Mutating a minibinder against a DUF493 domain-containing protein

The target is a DUF493 domain-containing protein from Sulfurimonadaceae.

Target sequence: MAATCIDADYKGEERYTKISLAYDTDEQYKEINAALAKIHEEHKLDRSVYLTTGSNGRKIIVVEYHDDYDREAGEIFEKLMKMLKIEQCNL

Starting minibinder: MKLTAKEIAELFIEKIESGEYEAKVPVSKKSGPVIMSAFRDSDSDDENPEYNVNILDENGLPIEIGEFAYARVSRDELEDYVERFLNSD

The two are predicted to dock like this:
Amino acid sequence: MAATCIDADYKGEERYTKISLAYDTDEQYKEINAALAKIHEEHKLDRSVYLTTGSNGRKIIVVEYHDDYDREAGEIFEKLMKMLKIEQCNL
Amino acid sequence: MKLTAKEIAELFIEKIESGEYEAKVPVSKKSGPVIMSAFRDSDSDDENPEYNVNILDENGLPIEIGEFAYARVSRDELEDYVERFLNSD
Repeated sequence: MAATCIDADYKGEERYTKISLAYDTDEQYKEINAALAKIHEEHKLDRSVYLTTGSNGRKIIVVEYHDDYDREAGEIFEKLMKMLKIEQCNL
Repeated sequence: MKLTAKEIAELFIEKIESGEYEAKVPVSKKSGPVIMSAFRDSDSDDENPEYNVNILDENGLPIEIGEFAYARVSRDELEDYVERFLNSD
């Protein structure tokens, strides 16, 4: 049986980017953390990463960039979508 | 040097009120060193501030240790939450 999909959200503002990755399982958690570690190896940007809960009780890992990284943060989001196979899962 | 739960909670509040977005304090656990992080919850009232508290590994990635992963706590609850974490396992 297919697992639920990781859901991704991107919010960009002046000097602020927020990437939210909602998940359900421990396996998804491990995949997200591995992807975030690889992103940091490839993109050495200052970031804040934290775990929170959405209004429906679903767990969310959030990555924030607080500097002028808009272009690179968008690239990071696209890489995360591919690494975590989010579009493929939702097909 | 080891900090008490009161000292950690006061550091969180002091750093955040001084303008830091996220305050981080290293903590020693039996499993090894981790980082407690806190930031002001943006939706909370200035009169009744709430804080989001997370546990991070040495690389700054969020982890769970026992029952502790994250919490949204009021200013009055912060010291007690930190103390419960320090006294876990």

All structures and binding outcomes here are computed predictions, not measurements.

The first design changes binder glutamate 22 to arginine. Computed against the starting design, the outcome is negative for binding. Glu22 sits in a loop and hydrogen bonds to target Ser48, whereas with arginine the binder cannot be placed reliably on the target, so there are no new contacts to interpret. The starting design remains the current lead.

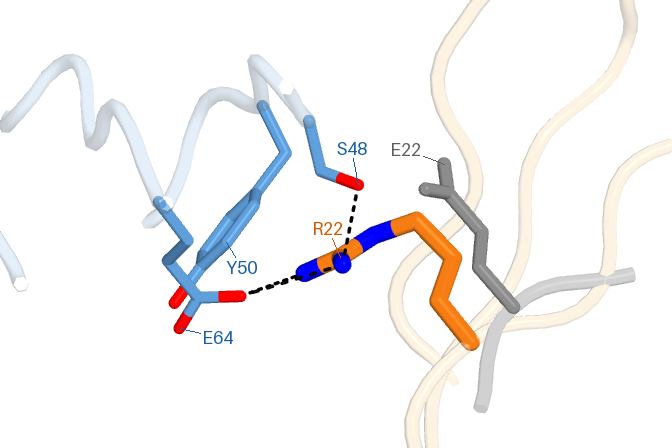
Glutamate 22 to arginine, with the old side chain in gray, the new one in orange, and target Ser48, Tyr50 and Glu64 in blue. Only one of the repeated predictions is pictured each time, with dashes for its possible hydrogen bonds; the text goes by what most predictions agree on, which may be fewer bonds.

My read on the prediction for binder serine 42 to histidine is a probable gain in affinity. Ser42, in a loop, has no lasting contact with the target, while His42 hydrogen bonds to target Glu13 and rests against target Tyr16. Histidine reaches farther and combines a flat ring with a hydrogen bond donor, which plausibly suits this acidic and aromatic patch.

The binder also shifts. Its Tyr21 gains contacts with target Asp46 and Arg47, while its Asn54 loses a hydrogen bond to the backbone of target Leu51 and its Leu61 leaves target Leu36. This design becomes the current lead.

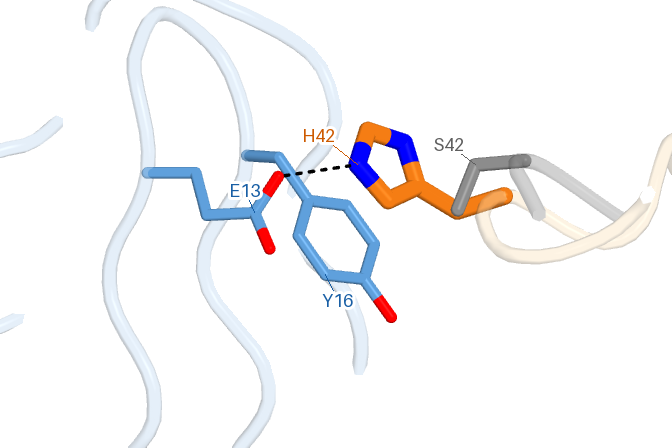
Serine 42 to histidine beside target Glu13 and Tyr16, with the old binder laid onto the new pose.

It would seem that changing binder alanine 69 to valine leaves predicted affinity lower. The loop alanine only grazes target Leu51, and valine packs against it, but binder Tyr21 loses its hydrogen bonds to the backbone of target Asp46 and His66. Closer packing in one place may come at the expense of the fit elsewhere. Ala69 stays.

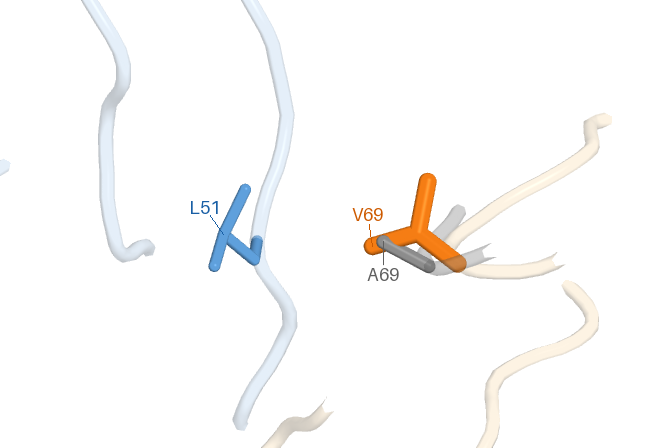
Alanine 69 to valine beside target Leu51.

The next design takes binder histidine 42 to proline, and against the current lead it computes as negative for binding. Proline keeps neither the hydrogen bond to target Glu13 nor the packing with target Tyr16, and the contact changes that came with histidine at binder Tyr21, Asn54 and Leu61 are reversed. Proline has no donor and no aromatic ring, which probably explains why it cannot substitute. His42 is retained.

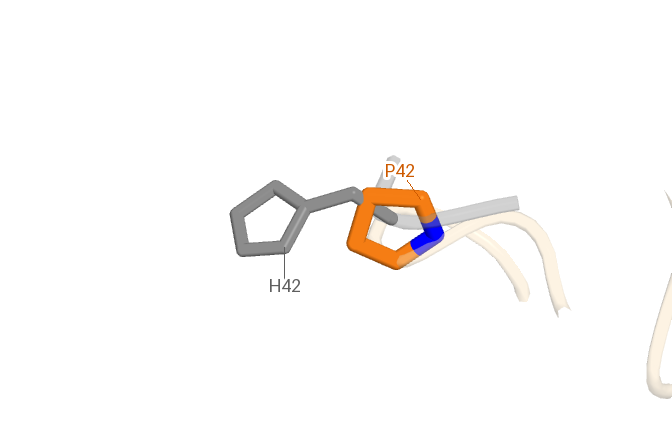
Histidine 42 to proline, with the old binder laid onto the new pose and no target residue near enough to draw.

For binder tyrosine 70 to lysine, I read the prediction as a probable loss in affinity. In the current lead, this loop tyrosine lies against target Tyr50 and Thr52. Lysine holds on to only the former, and binder Pro62 loses touch with target Ile61. A flexible, charged chain likely covers this stretch of target strand less well than a ring does, and the mutation is dropped.

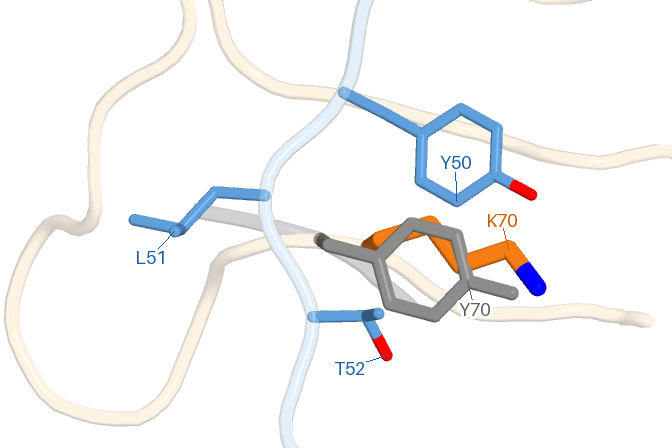
Tyrosine 70 to lysine, with target Tyr50, Leu51 and Thr52.

Changing binder isoleucine 63 to lysine appears to leave modelled affinity lower. Either side chain at this loop position merely brushes target Tyr29, so the contacts do not explain the result. The current lead keeps Ile63.

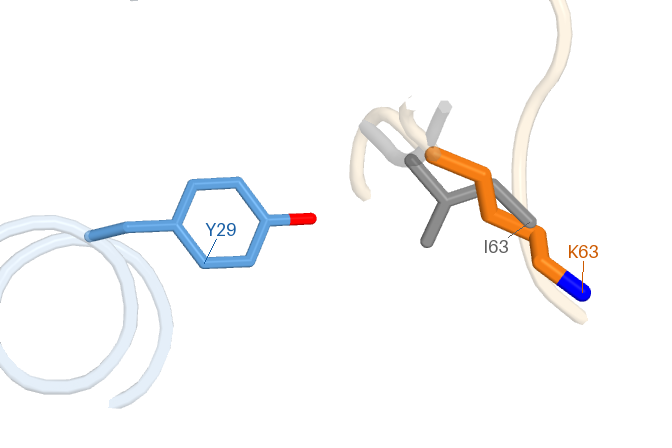
Isoleucine 63 to lysine near target Tyr29.

Binder leucine 56 to tyrosine, computed against the current lead, is negative for binding. Leu56, on the binder's third strand, hardly reaches target Val49, while tyrosine packs against that residue and hydrogen bonds to its backbone. However, binder Tyr21 loses its bond to the backbone of target Asp46, and binder Pro62 separates from target Ile61. The larger ring may win its own contacts by unsettling others, so Leu56 stays.

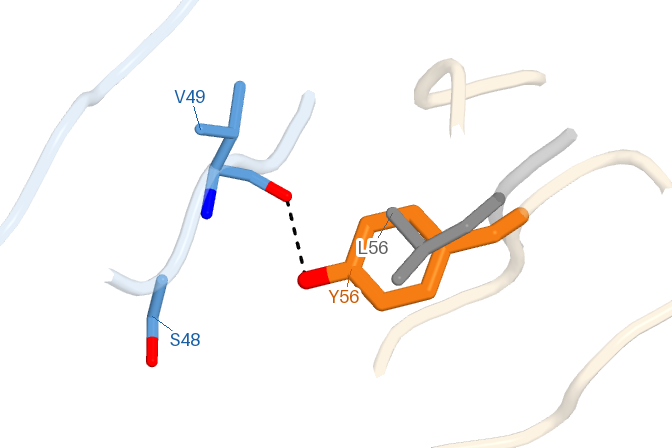
Leucine 56 to tyrosine, with target Ser48 and Val49.

Here is my read on binder proline 62 to tyrosine: a large loss in predicted affinity. This loop proline nestles among target Val49, Tyr50, Leu51 and Ile61, and its backbone hydrogen bonds to target Tyr29. With tyrosine, no dependable bound arrangement emerges. The compact proline probably both fits this hydrophobic patch and holds the loop in shape, which a bulky aromatic would struggle to do. Pro62 is kept.

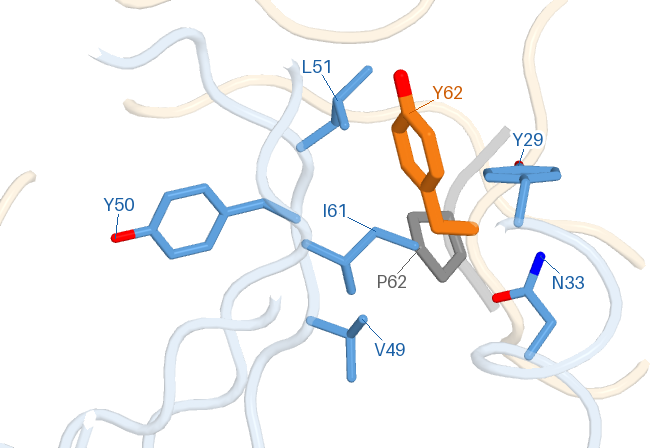
Proline 62 to tyrosine among target Tyr29, Asn33, Val49, Tyr50, Leu51 and Ile61.

It would seem that taking binder tyrosine 70 to phenylalanine leaves predicted affinity higher. The ring still lies against target Tyr50 and Thr52, and binder Leu61 gains contact with target Ala37. Together with the lysine result, this suggests that the ring is the useful part and that the hydroxyl, which can be costly to bury without a partner, is dispensable. The current lead now carries His42 and Phe70.

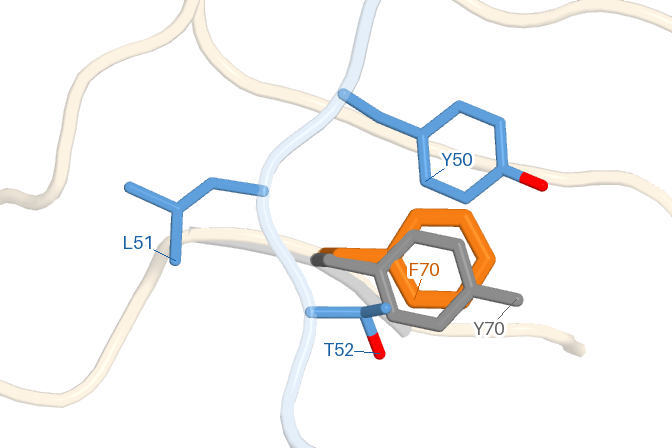
Tyrosine 70 to phenylalanine, with target Tyr50, Leu51 and Thr52.

The next design pairs two binder mutations, phenylalanine 39 to valine and aspartate 57 to glutamate. Against the current lead, the computed outcome is positive for binding. On the binder's second strand, Phe39 touches target Ser48, Tyr50, Glu64 and His66, while the smaller valine here keeps only Tyr50. The loop residue Asp57 has no stable partner, but glutamate, one carbon longer, hydrogen bonds to Asn33 on a target helix.

Elsewhere, binder Asn52 meets target Tyr50, binder Leu61 meets target Val49, and binder Asn54 regains its bond to the backbone of target Leu51. Binder Tyr21 and Pro62 give up some contacts. Less bulk may let the binder settle against the target strand, and longer reach may help at the helix, but neither mutation can be credited alone. Both join the current lead.

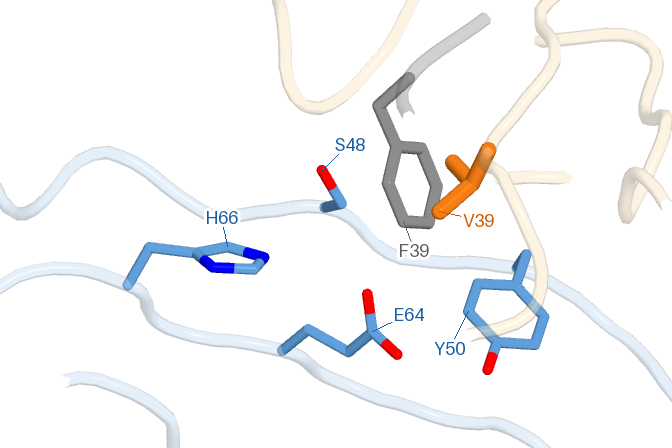
Phenylalanine 39 to valine, with target Ser48, Tyr50, Glu64 and His66.

On this new background, my read on binder glutamate 22 to arginine is a probable loss in predicted affinity. Glutamate both hydrogen bonds to and packs against target Ser48. Arginine keeps the bond but not the packing, and adds a salt bridge to target Asp46 and a hydrogen bond to the backbone of target Arg47. These contacts do not readily explain a loss, though ordering and dehydrating a long charged chain may cost more than they return. Glu22 stays.

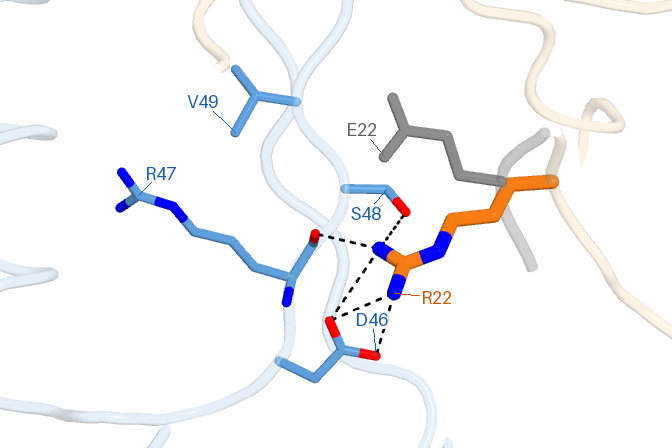
Glutamate 22 to arginine, with target Asp46, Arg47, Ser48 and Val49.

Changing binder serine 88 to alanine seems to leave predicted affinity about where it was. Neither residue engages the target steadily from this loop near the chain's end, which fits a neutral result. The current lead is unchanged.

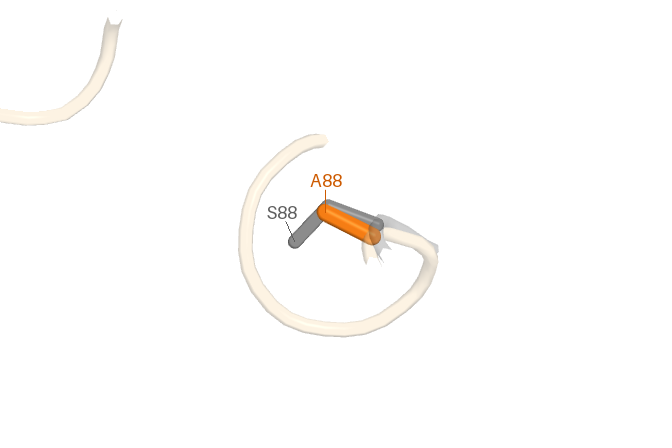
Serine 88 to alanine, with no target residue close enough to show.

Another design combines binder glutamate 22 to arginine with serine 28 to arginine. Computed against the current lead, the pair is negative for binding. Arg22 still touches target Ser48 but hydrogen bonds to the backbone of target Val49 instead. Position 28, on the binder's first strand, has no consistent target contact before or after. Binder Asp43 gains a salt bridge to target Lys18, so the contacts give no clear cause, and neither mutation is carried forward.

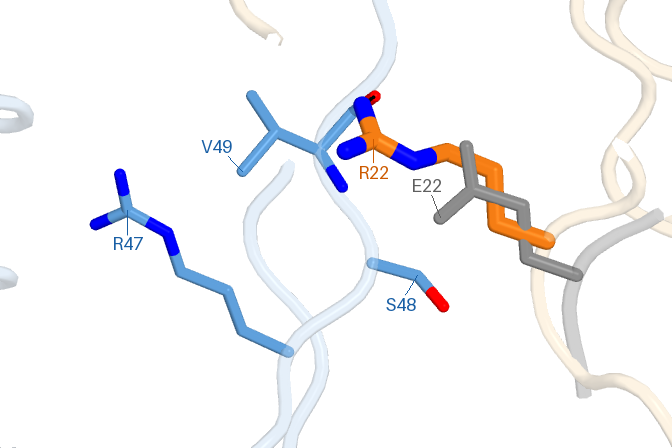
Glutamate 22 to arginine, with target Arg47, Ser48 and Val49.

I read the prediction for binder asparagine 52 to histidine as a probable gain in affinity. Both residues pack against target Tyr50 from the binder's third strand, so no new partner accounts for the difference. The histidine ring may simply offer the tyrosine a broader surface than an amide does. His52 enters the current lead.

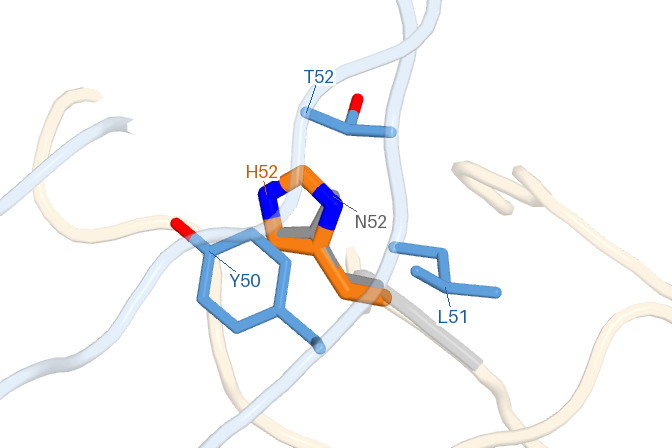
Asparagine 52 to histidine, with target Tyr50, Leu51 and Thr52.

With His52 in place, it would seem that binder glutamate 22 to arginine leaves predicted affinity lower. Arginine forms a salt bridge with target Asp46 and bonds to the backbone of target Arg47, but abandons target Ser48. A new charge pair is evidently no guarantee of improvement, and Glu22 remains.

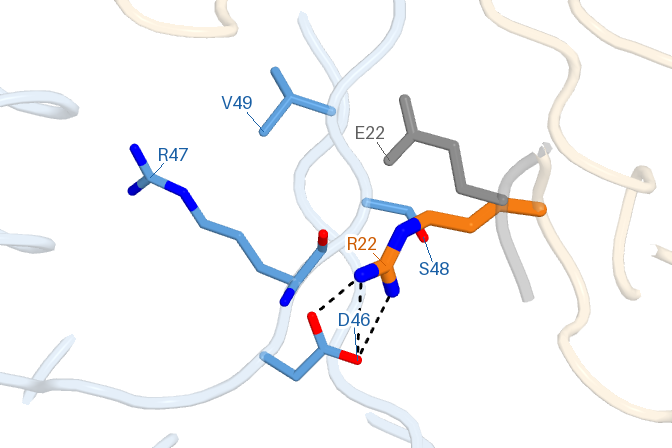
Glutamate 22 to arginine near target Asp46, Arg47, Ser48 and Val49.

Binder tyrosine 21 to proline, together with glutamate 22 to arginine, computes as negative for binding against the current lead. Proline touches target His66 from this loop, as tyrosine does. Arginine retains the contacts with target Ser48 and adds those with target Asp46 and Arg47, so losing Ser48 cannot be the whole explanation for its poor showing. Since arginine alone is already unfavorable, the effect of proline is unclear. Neither mutation is kept.

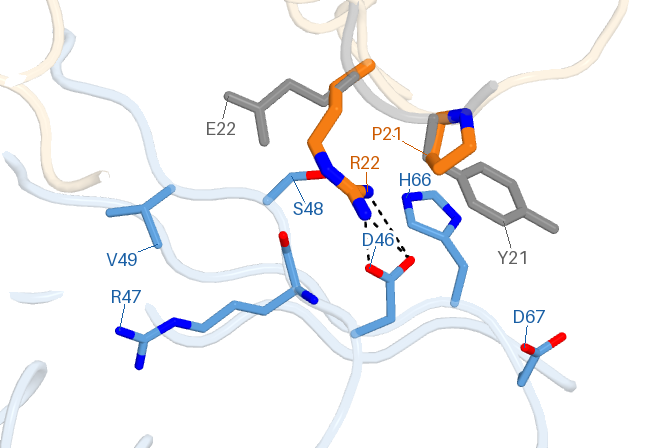
Tyrosine 21 to proline and glutamate 22 to arginine, with target Asp46, Arg47, Ser48, Val49, His66 and Asp67.

My read on binder histidine 42 to alanine is a probable loss in modelled affinity. Alanine gives up the hydrogen bond to target Glu13 and the packing with target Tyr16. Neighboring binder Asp43 also loses its salt bridge to target Lys11, although it escapes the like charge of target Glu13. As with serine and proline, a small side chain seems unable to anchor this loop. His42 stays.

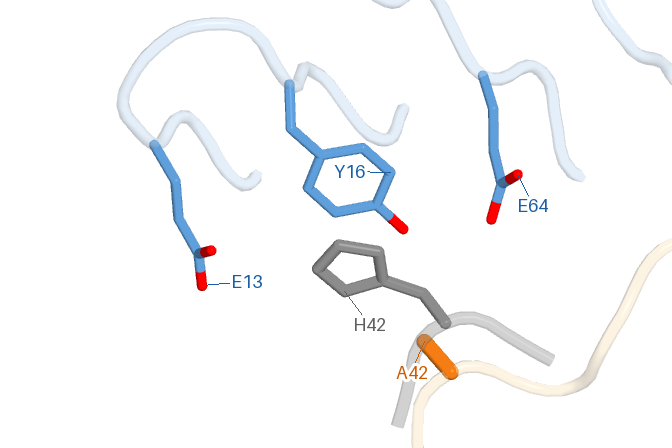
Histidine 42 to alanine, with target Glu13, Tyr16 and Glu64.

The best design overall carries phenylalanine 39 to valine, serine 42 to histidine, asparagine 52 to histidine, aspartate 57 to glutamate and tyrosine 70 to phenylalanine. Its predicted binding is far better than that of the starting design, and its interface is modelled with confidence.

Final sequence: MKLTAKEIAELFIEKIESGEYEAKVPVSKKSGPVIMSAVRDHDSDDENPEYHVNILEENGLPIEIGEFAFARVSRDELEDYVERFLNSD

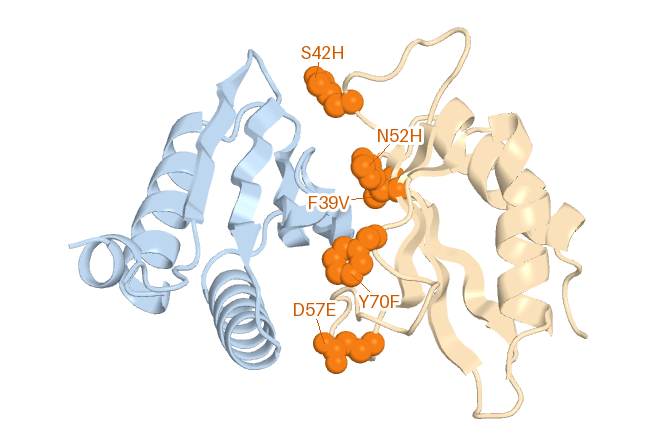
The whole final complex, with the target in pale blue, the binder in pale orange, and the side chains that differ from the start as orange spheres.

Against this target, the predictions favor a binder that covers the target strand from Ser48 to Thr53 with closely fitting side chains. Binder Pro62 sits against target Val49, Tyr50 and Leu51, beside a hydrophobic Leu61 that also reaches the target helix. Binder Val39, His52 and Asn54 gather around target Tyr50, with Asn54 also bonding to the strand's backbone. Rings are favored at two binder positions here: histidine over asparagine at 52, and phenylalanine over tyrosine or lysine at 70.

Around that center, the predictions favor specific polar partners: histidine at binder position 42 for target Glu13 and Tyr16, and glutamate at 22 for target Ser48. Binder Glu57, which reaches target Asn33, is supported only as a pair with the smaller Val39. Salt bridges from binder Asp43 to target Lys11 and from binder Glu64 to target Lys59 are present but untested by mutation.

In the binder, the predictions argue most strongly against replacing Pro62 with tyrosine. They also disfavor arginine at 22, small residues at 42, lysine at 63 or 70, and the added bulk of tyrosine at 56 or valine at 69. Several of these make new local contacts and still lower predicted affinity, so a mutation is best judged by how the whole interface fares.